Mutating a nanobody against a Lactococcus LysR regulator

The target was a LysR family transcriptional regulator from Lactococcus, possibly a single domain of it: MTHFVIPQIFEQENDATHFGQLIIKSTSSFNALTELKNGYCELALISTSSRPILSADILVKKIFDDEIISVSKKPIESNVTSLIVSKSKMDVYNILEKNNPLFSNLPYTAVESTQDAISNIDINKNSATFISARFLKYFEKDYQYSYTGVKNSIYALYKSNNFHTDEILELIDEMKTHTK

The starting binder was this nanobody: QVQLVESGGGLVQAGDSLRLSCAASGRTSVLRAVAWFRQAPGKEREFVAAINSGGGSTYYADSVRGRFTISKDNAKNTVNLRMNSLKSEDTAIYYCAANLFFFLDYVSFEDAYAYWGQGTQVTVSS

This is the structural model for those sequences.
Amino acid sequence: MTHFVIPQIFEQENDATHFGQLIIKSTSSFNALTELKNGYCELALISTSSRPILSADILVKKIFDDEIISVSKKPIESNVTSLIVSKSKMDVYNILEKNNPLFSNLPYTAVESTQDAISNIDINKNSATFISARFLKYFEKDYQYSYTGVKNSIYALYKSNNFHTDEILELIDEMKTHTK
Amino acid sequence: QVQLVESGGGLVQAGDSLRLSCAASGRTSVLRAVAWFRQAPGKEREFVAAINSGGGSTYYADSVRGRFTISKDNAKNTVNLRMNSLKSEDTAIYYCAANLFFFLDYVSFEDAYAYWGQGTQVTVSS
């Protein structure tokens, strides 16, 4: 639904989740921030390519990094002439097209999913796609890969004066433990 | 911490239907992803189906699409796999798996899921 990399991690549905006395929102980063500021939740999860700069009363804790890699059958710098871009990676493509010489001026084909993109590069061996480095081990044997420099990180946001801070920190710790 | 318990496995004949359930305990309200995987003897564990617990979006392996249905029962806080038109190649141990985050493009990968049940045996005889 949204145009930033995070929506594909957190599903775009507007929904509230309870954890003890906490109300947790998992929606677009803009909506999550708005609901946190308005008191409609105690903890907001967002994903972004840079650490958020927010008001002084909002604390920021990084949960994990999600680095983006390119994968291809052939070396990207010498043999790749086109990109296959899943809808979930269009924001990554837009960043790279503007900022990375290896990917600028390459034509692209949009596809629905990462699975479709991988199927495409298996057939069109002069093409490349983008995936999360979290899943590199499923590709590293059969594909060439390179880190793009794009890094989408998951951040937990909460207000500094929240009475539920102990519960918030406990949940954040559990998330960090279970998202390697 | 989250614990997952599968139920509903058993011995059935080809063509029969079977319904598996995955019950979650602990801090289950934070789980966004629930999936079923299966492992036949001598084979690698493979993806069967997944559901986003927030909005109900569902995903299926090609080998089961049209025959299996994954759904969430919010009243019981369970995720169910209804398996119709069972075939002998559906014989496997079926595992429930879950995660705090839903990794949309990676629903078929085991590493998308941090919590795993012990599995329930499904045997389909001819």

Residues are numbered sequentially along each chain, without an antibody numbering scheme. All structures and changes in binding described here were computed, and none was tested by experiment.

The nanobody began with CDR3 spread over two patches of the target. Binder F103, Y106, F109 and D111 gathered around target F135, while L100, F101, A114 and Y115 lay along the target helix bearing E174, M175 and H178. CDR1 reached target D15, H18, F19 and E170, and CDR2 touched target E13.

The first candidate, R27Y/G55S, raised predicted affinity. In CDR1, arginine's salt bridge to target E170 became a tyrosine hydrogen bond, and the ring kept contact with target F19 while adding L171 and E174. In CDR2, the new serine hydrogen-bonded to target E11. Either could explain the gain, and both entered the best design so far.

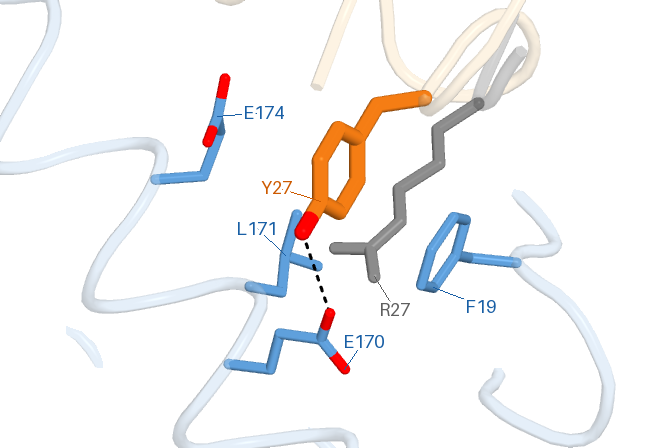
R27Y beside target F19, E170, L171 and E174, with the old side chain gray, the new one orange and target residues blue. The close-ups each come from a single predicted structure, whose polar contacts are dashed; only those that persist from model to model count as bonds in the text.

With Y27R/F101L/Y106F/D111G, predicted affinity fell sharply, and no reliable binding pose emerged. Besides undoing Y27, this shrank F101 in its hydrophobic pocket, removed the Y106 hydroxyl near target K89 and S132, and deleted the carboxylate paired with target K137. These costs could not be separated.

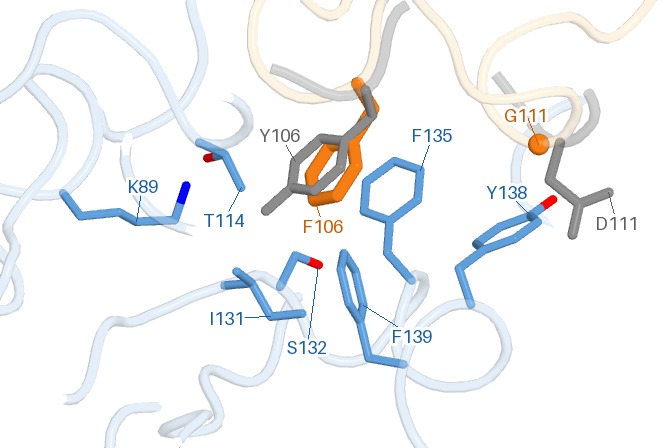
Y106F and D111G with target K89, S132, F135 and Y138.

S57A/L100I/A114S/Y115F lowered predicted affinity. Losing the hydroxyls at binder positions 57 and 115 removed hydrogen bonds to target E11 and E174. I100 kept target M175 but traded E174 for T179, and S114 bonded to the target's H178 backbone. The polar losses may have outweighed that new bond.

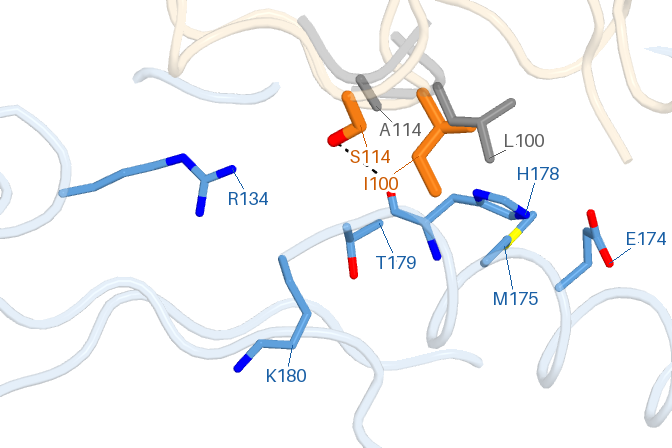
L100I and A114S near target E174, M175, H178 and T179.

Y27R/S55G/A112G/A114V brought a steep fall in predicted affinity and left the pose uncertain. Reverting positions 27 and 55 only restored starting residues, so suspicion also falls on the CDR3 alanines. Glycine removed a methyl group that had rested on target F135, and valine may have crowded target H178.

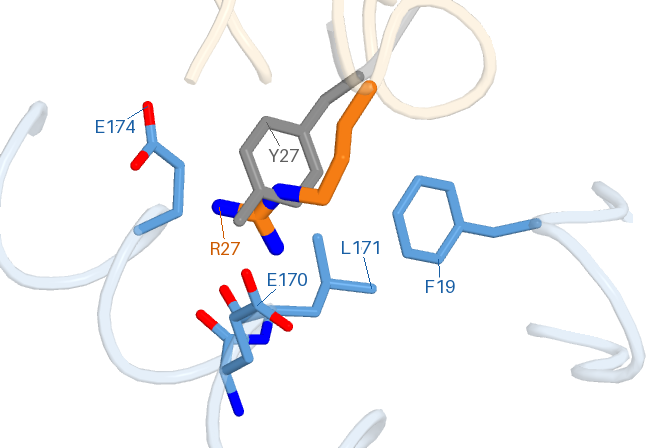
Y27R laid onto the earlier pose, with target F19, E170, L171 and E174.

Predicted affinity fell with N52Q/F102W/F109Y/A112N. The longer Q52 lost the hydrogen bond to target E11, N112 only grazed target F135, and Y109 kept phenylalanine's partners. W102 reached target L45, F64, M175 and T179, largely the site used by binder F101. Competition there may explain why the pose shifted and Y27 lost contacts.

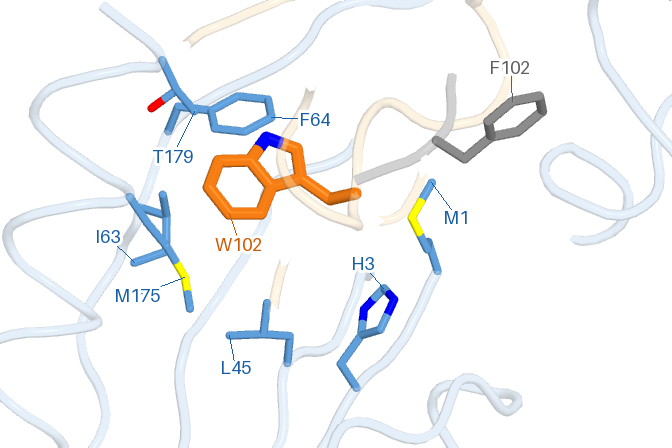
F102W with target L45, F64, M175 and T179, the old binder laid onto the new pose.

L100W, made alone, increased predicted affinity. Leucine at this CDR3 position had touched target E174 and M175, and tryptophan kept both while reaching L171. Its broad ring probably covered more of the helix's nonpolar surface. Although binder Y27 lost its steady contacts, this became the best design so far.

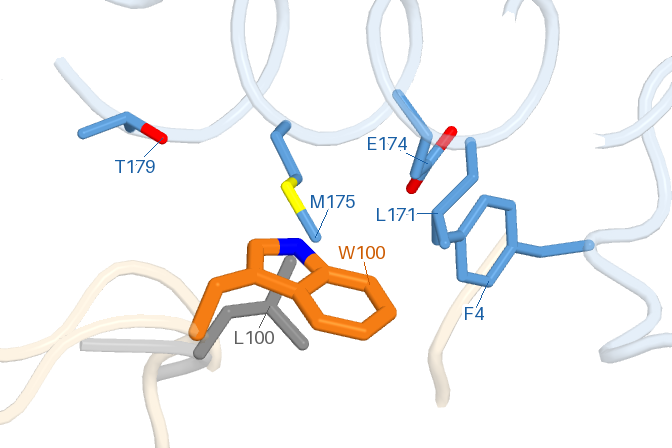
L100W against target L171, E174 and M175.

For Y27M/D111E, predicted affinity dropped steeply. M27 gained packing on target F19 and the helix around L171. E111 retained the salt bridge to target K137 but lost aspartate's hydrogen bonds to target Y138. The extra methylene may have spoiled a close fit, suggesting that charge alone was insufficient here.

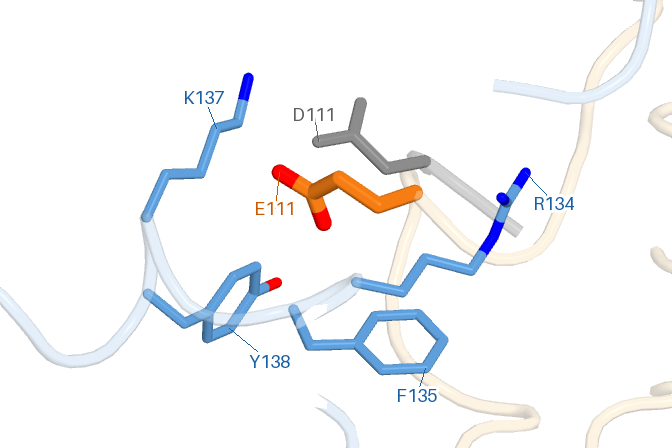
D111E beside target F135, K137 and Y138.

Y27I/A112L led to a fall in predicted affinity. I27 touched target L171, where tyrosine had been loose. Leucine at 112 barely reached target F135, which alanine had packed against, and neighboring binder D111 also lost that contact. The larger side chain may have displaced this part of CDR3.

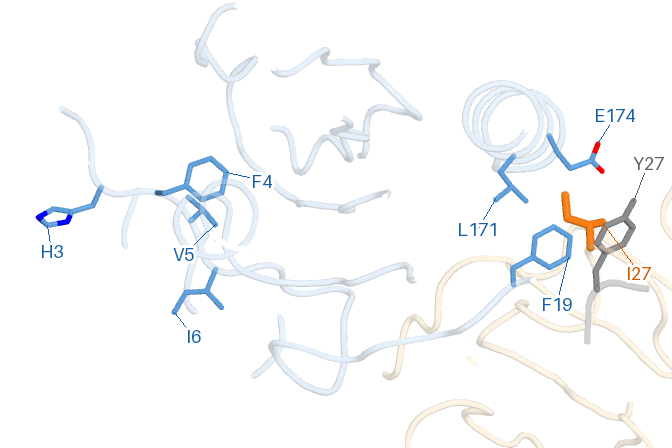
Y27I near target F19, L171 and E174.

Predicted affinity was much lower for Y27W/F101S/F103W/E110M, and the pose moved. F101 had sat among target L45, I63, F64, I154 and T179, all of which the small, polar serine abandoned. W27 gained packing, W103 kept target R134 and F135, and M110 preserved a backbone bond to target Y138. The emptied pocket seems the likeliest cause.

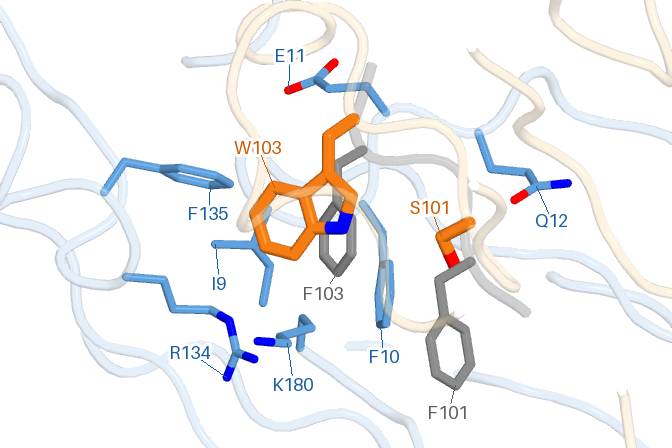
F103W and F101S with target I9, F10, Q12, R134 and F135.

Y27M/R32W/Y106V/S108Y also cut predicted affinity heavily and shifted the pose. M27, W32 and Y108 found new packing, on target F19, T17 and Q115 respectively, among other residues. Valine at 106 kept only target F135, losing tyrosine's hydrogen bonds to target K89 and the S132 backbone. Peripheral gains apparently could not replace that anchor.

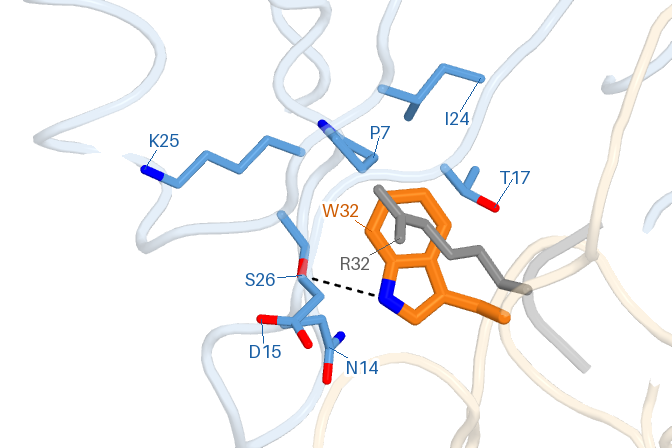
R32W near target P7, T17, I24 and S26.

F101I/Y115W reduced predicted affinity. Isoleucine touched target F10 and F64 but lost L45, I63, I154 and T179, suggesting that a short, branched side chain fills this pocket poorly despite being hydrophobic. W115 hydrogen-bonded to target H178 but gave up tyrosine's bond to target E174, another possible cost.

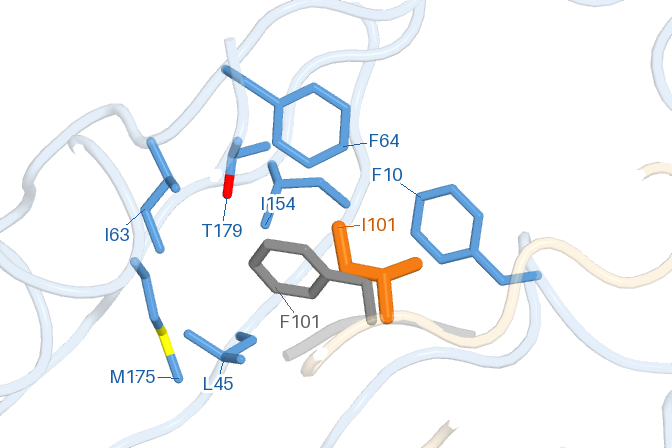
F101I among target F10, L45, I63, F64 and I154.

V34M left predicted affinity about the same. Neither valine nor methionine at this CDR1 position made a steady contact with the target. Nearby binder residues adjusted their contacts without evident benefit, and the mutation was not kept.

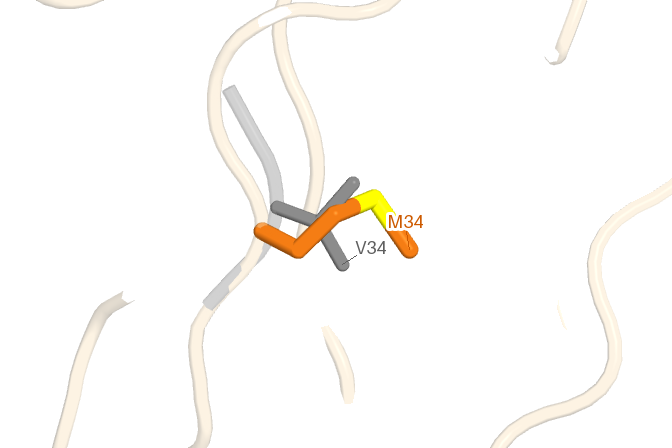
V34M, with no target residue close enough to draw.

F109M/Y115P sent predicted affinity far down, with no dependable pose. Methionine replaced a ring nestled among target F135, Y138 and F139. Proline removed the side chain that engaged target E174 and H178, and it also constrains the backbone. Both CDR3 patches were probably disturbed.

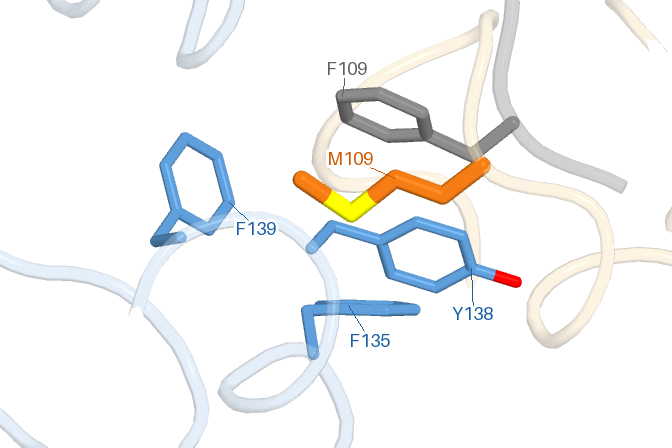
F109M with target F135, Y138 and F139.

F109I on its own caused a large fall in predicted affinity. Isoleucine still touched target F135 and Y138 but lost F139, and binder F103 came away from target F135. This aromatic cluster appears to need the reach and flat face of a ring, which may also support the neighboring loop.

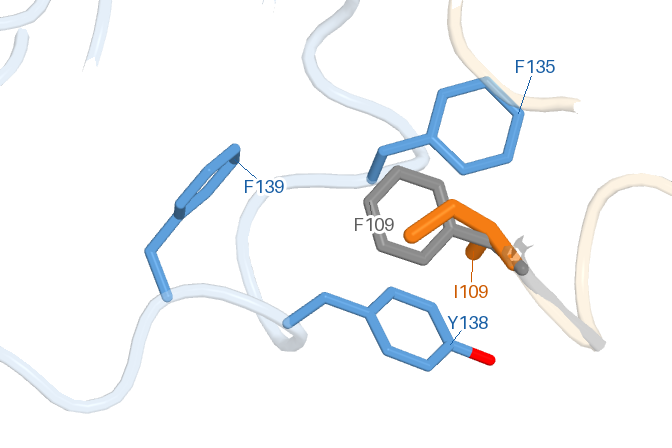
F109I beside target F135, Y138 and F139.

Predicted affinity was essentially unchanged by T28A. Neither residue at this CDR1 position engaged the target steadily. Binder Y27 regained target F19 and E174, but contacts slipped elsewhere, and the best design so far stood.

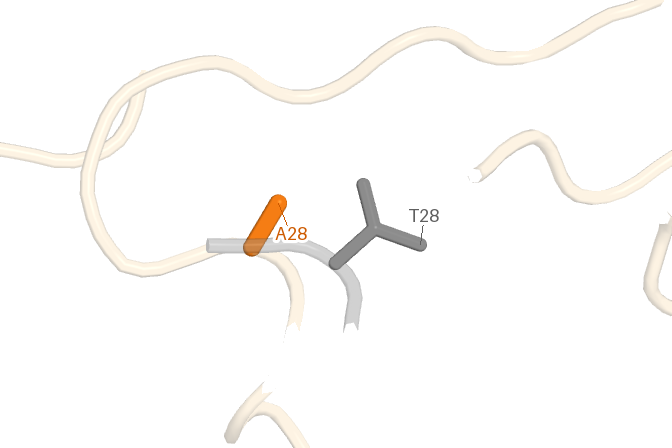
T28A, with no target residue near enough to be shown.

With T28A/S57G/N99G/L104I, predicted affinity rose. A28, G57 and G99 made no steady contacts, and I104, replacing a leucine that had none, only brushed target F10 and S88. Binder Y27 and V30 regained target F19, but T28A alone had restored Y27 to no advantage. The contacts do not explain the gain, though the glycines may have let the loops settle differently. All four mutations were carried forward.

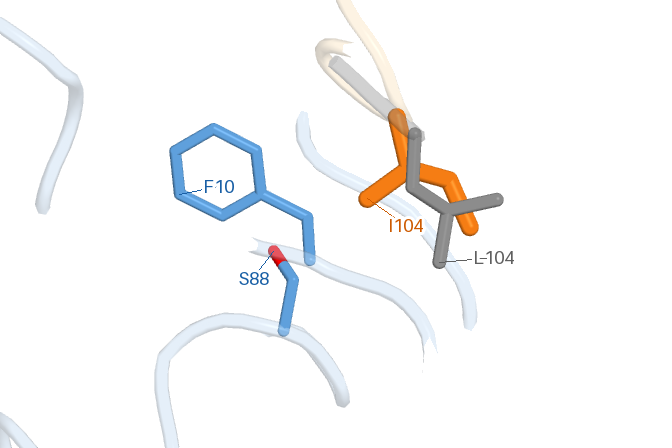
L104I near target F10 and S88.

Y27R/S29F/W100P/V107Y decreased predicted affinity. R27 recovered its salt bridge to target E170 but lost tyrosine's packing, and F29 could not make serine's hydrogen bond to the target's H18 backbone. P100 kept only target M175, while Y107 found no partner. Reduced coverage of the helix plausibly contributed.

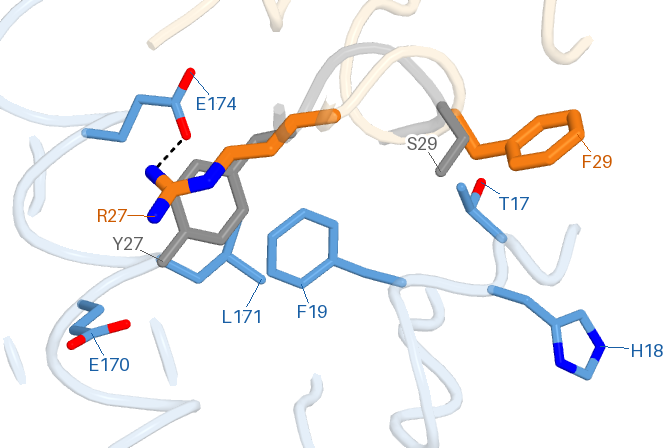
Y27R and S29F with target H18, F19, E170, L171 and E174.

Under S55K/Y106W/E110D/Y115F, predicted affinity fell a long way. K55 lost the bond to target E11, and F115 lost those to target E174 and H178. W106 still packed on target F135 and F139 but no longer bonded to K89 or S132, while position 110 stayed marginal. The likely lesson is that retained packing did not compensate for the missing hydroxyls.

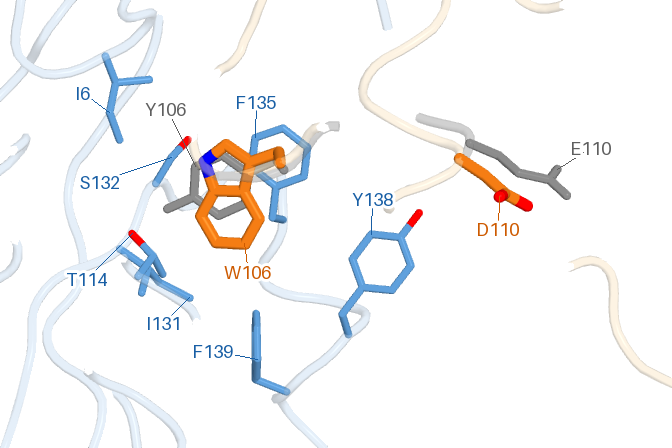
Y106W and E110D near target T114, I131, S132, F135, Y138 and F139.

The best design overall carried R27Y/T28A/G55S/S57G/N99G/L100W/L104I. Its predicted affinity was far above the starting nanobody's, although its modeled interface was only moderately certain.

Its sequence was: QVQLVESGGGLVQAGDSLRLSCAASGYASVLRAVAWFRQAPGKEREFVAAINSGSGGTYYADSVRGRFTISKDNAKNTVNLRMNSLKSEDTAIYYCAAGWFFFIDYVSFEDAYAYWGQGTQVTVSS

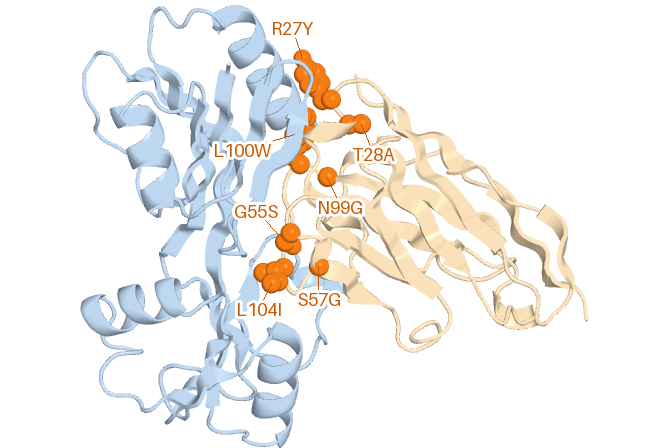
The final complex, with the target pale blue, the binder pale orange and side chains that differ from the start as orange spheres.

Against this target, the predictions favor a CDR3 that sets aromatic rings into nonpolar sites. The clearest evidence, from single mutations, is for tryptophan at binder position 100 along the target's L171 to H178 helix, and phenylalanine at 109 against target F135, Y138 and F139. Combined mutations also point to phenylalanine at 101, in the pocket around target I63, F64 and I154, with F103 packing nearby on target R134 and F135.

Around these rings, the predictions favor precisely placed polar groups: binder Y106 for target K89 and S132, D111 for target K137 and Y138, and Y115 for target E174 and H178. Binder D105, never varied, bonds to target S88 and T114. At the edges, the favored design has Y27 on target F19 and L171, N52 and S55 bonding to target E11, and small alanines at 112 and 114. The modeled outcomes argue against replacing the core rings with smaller or aliphatic side chains, stripping hydroxyls that make hydrogen bonds, lengthening D111, or adding peripheral bulk at the expense of these anchors.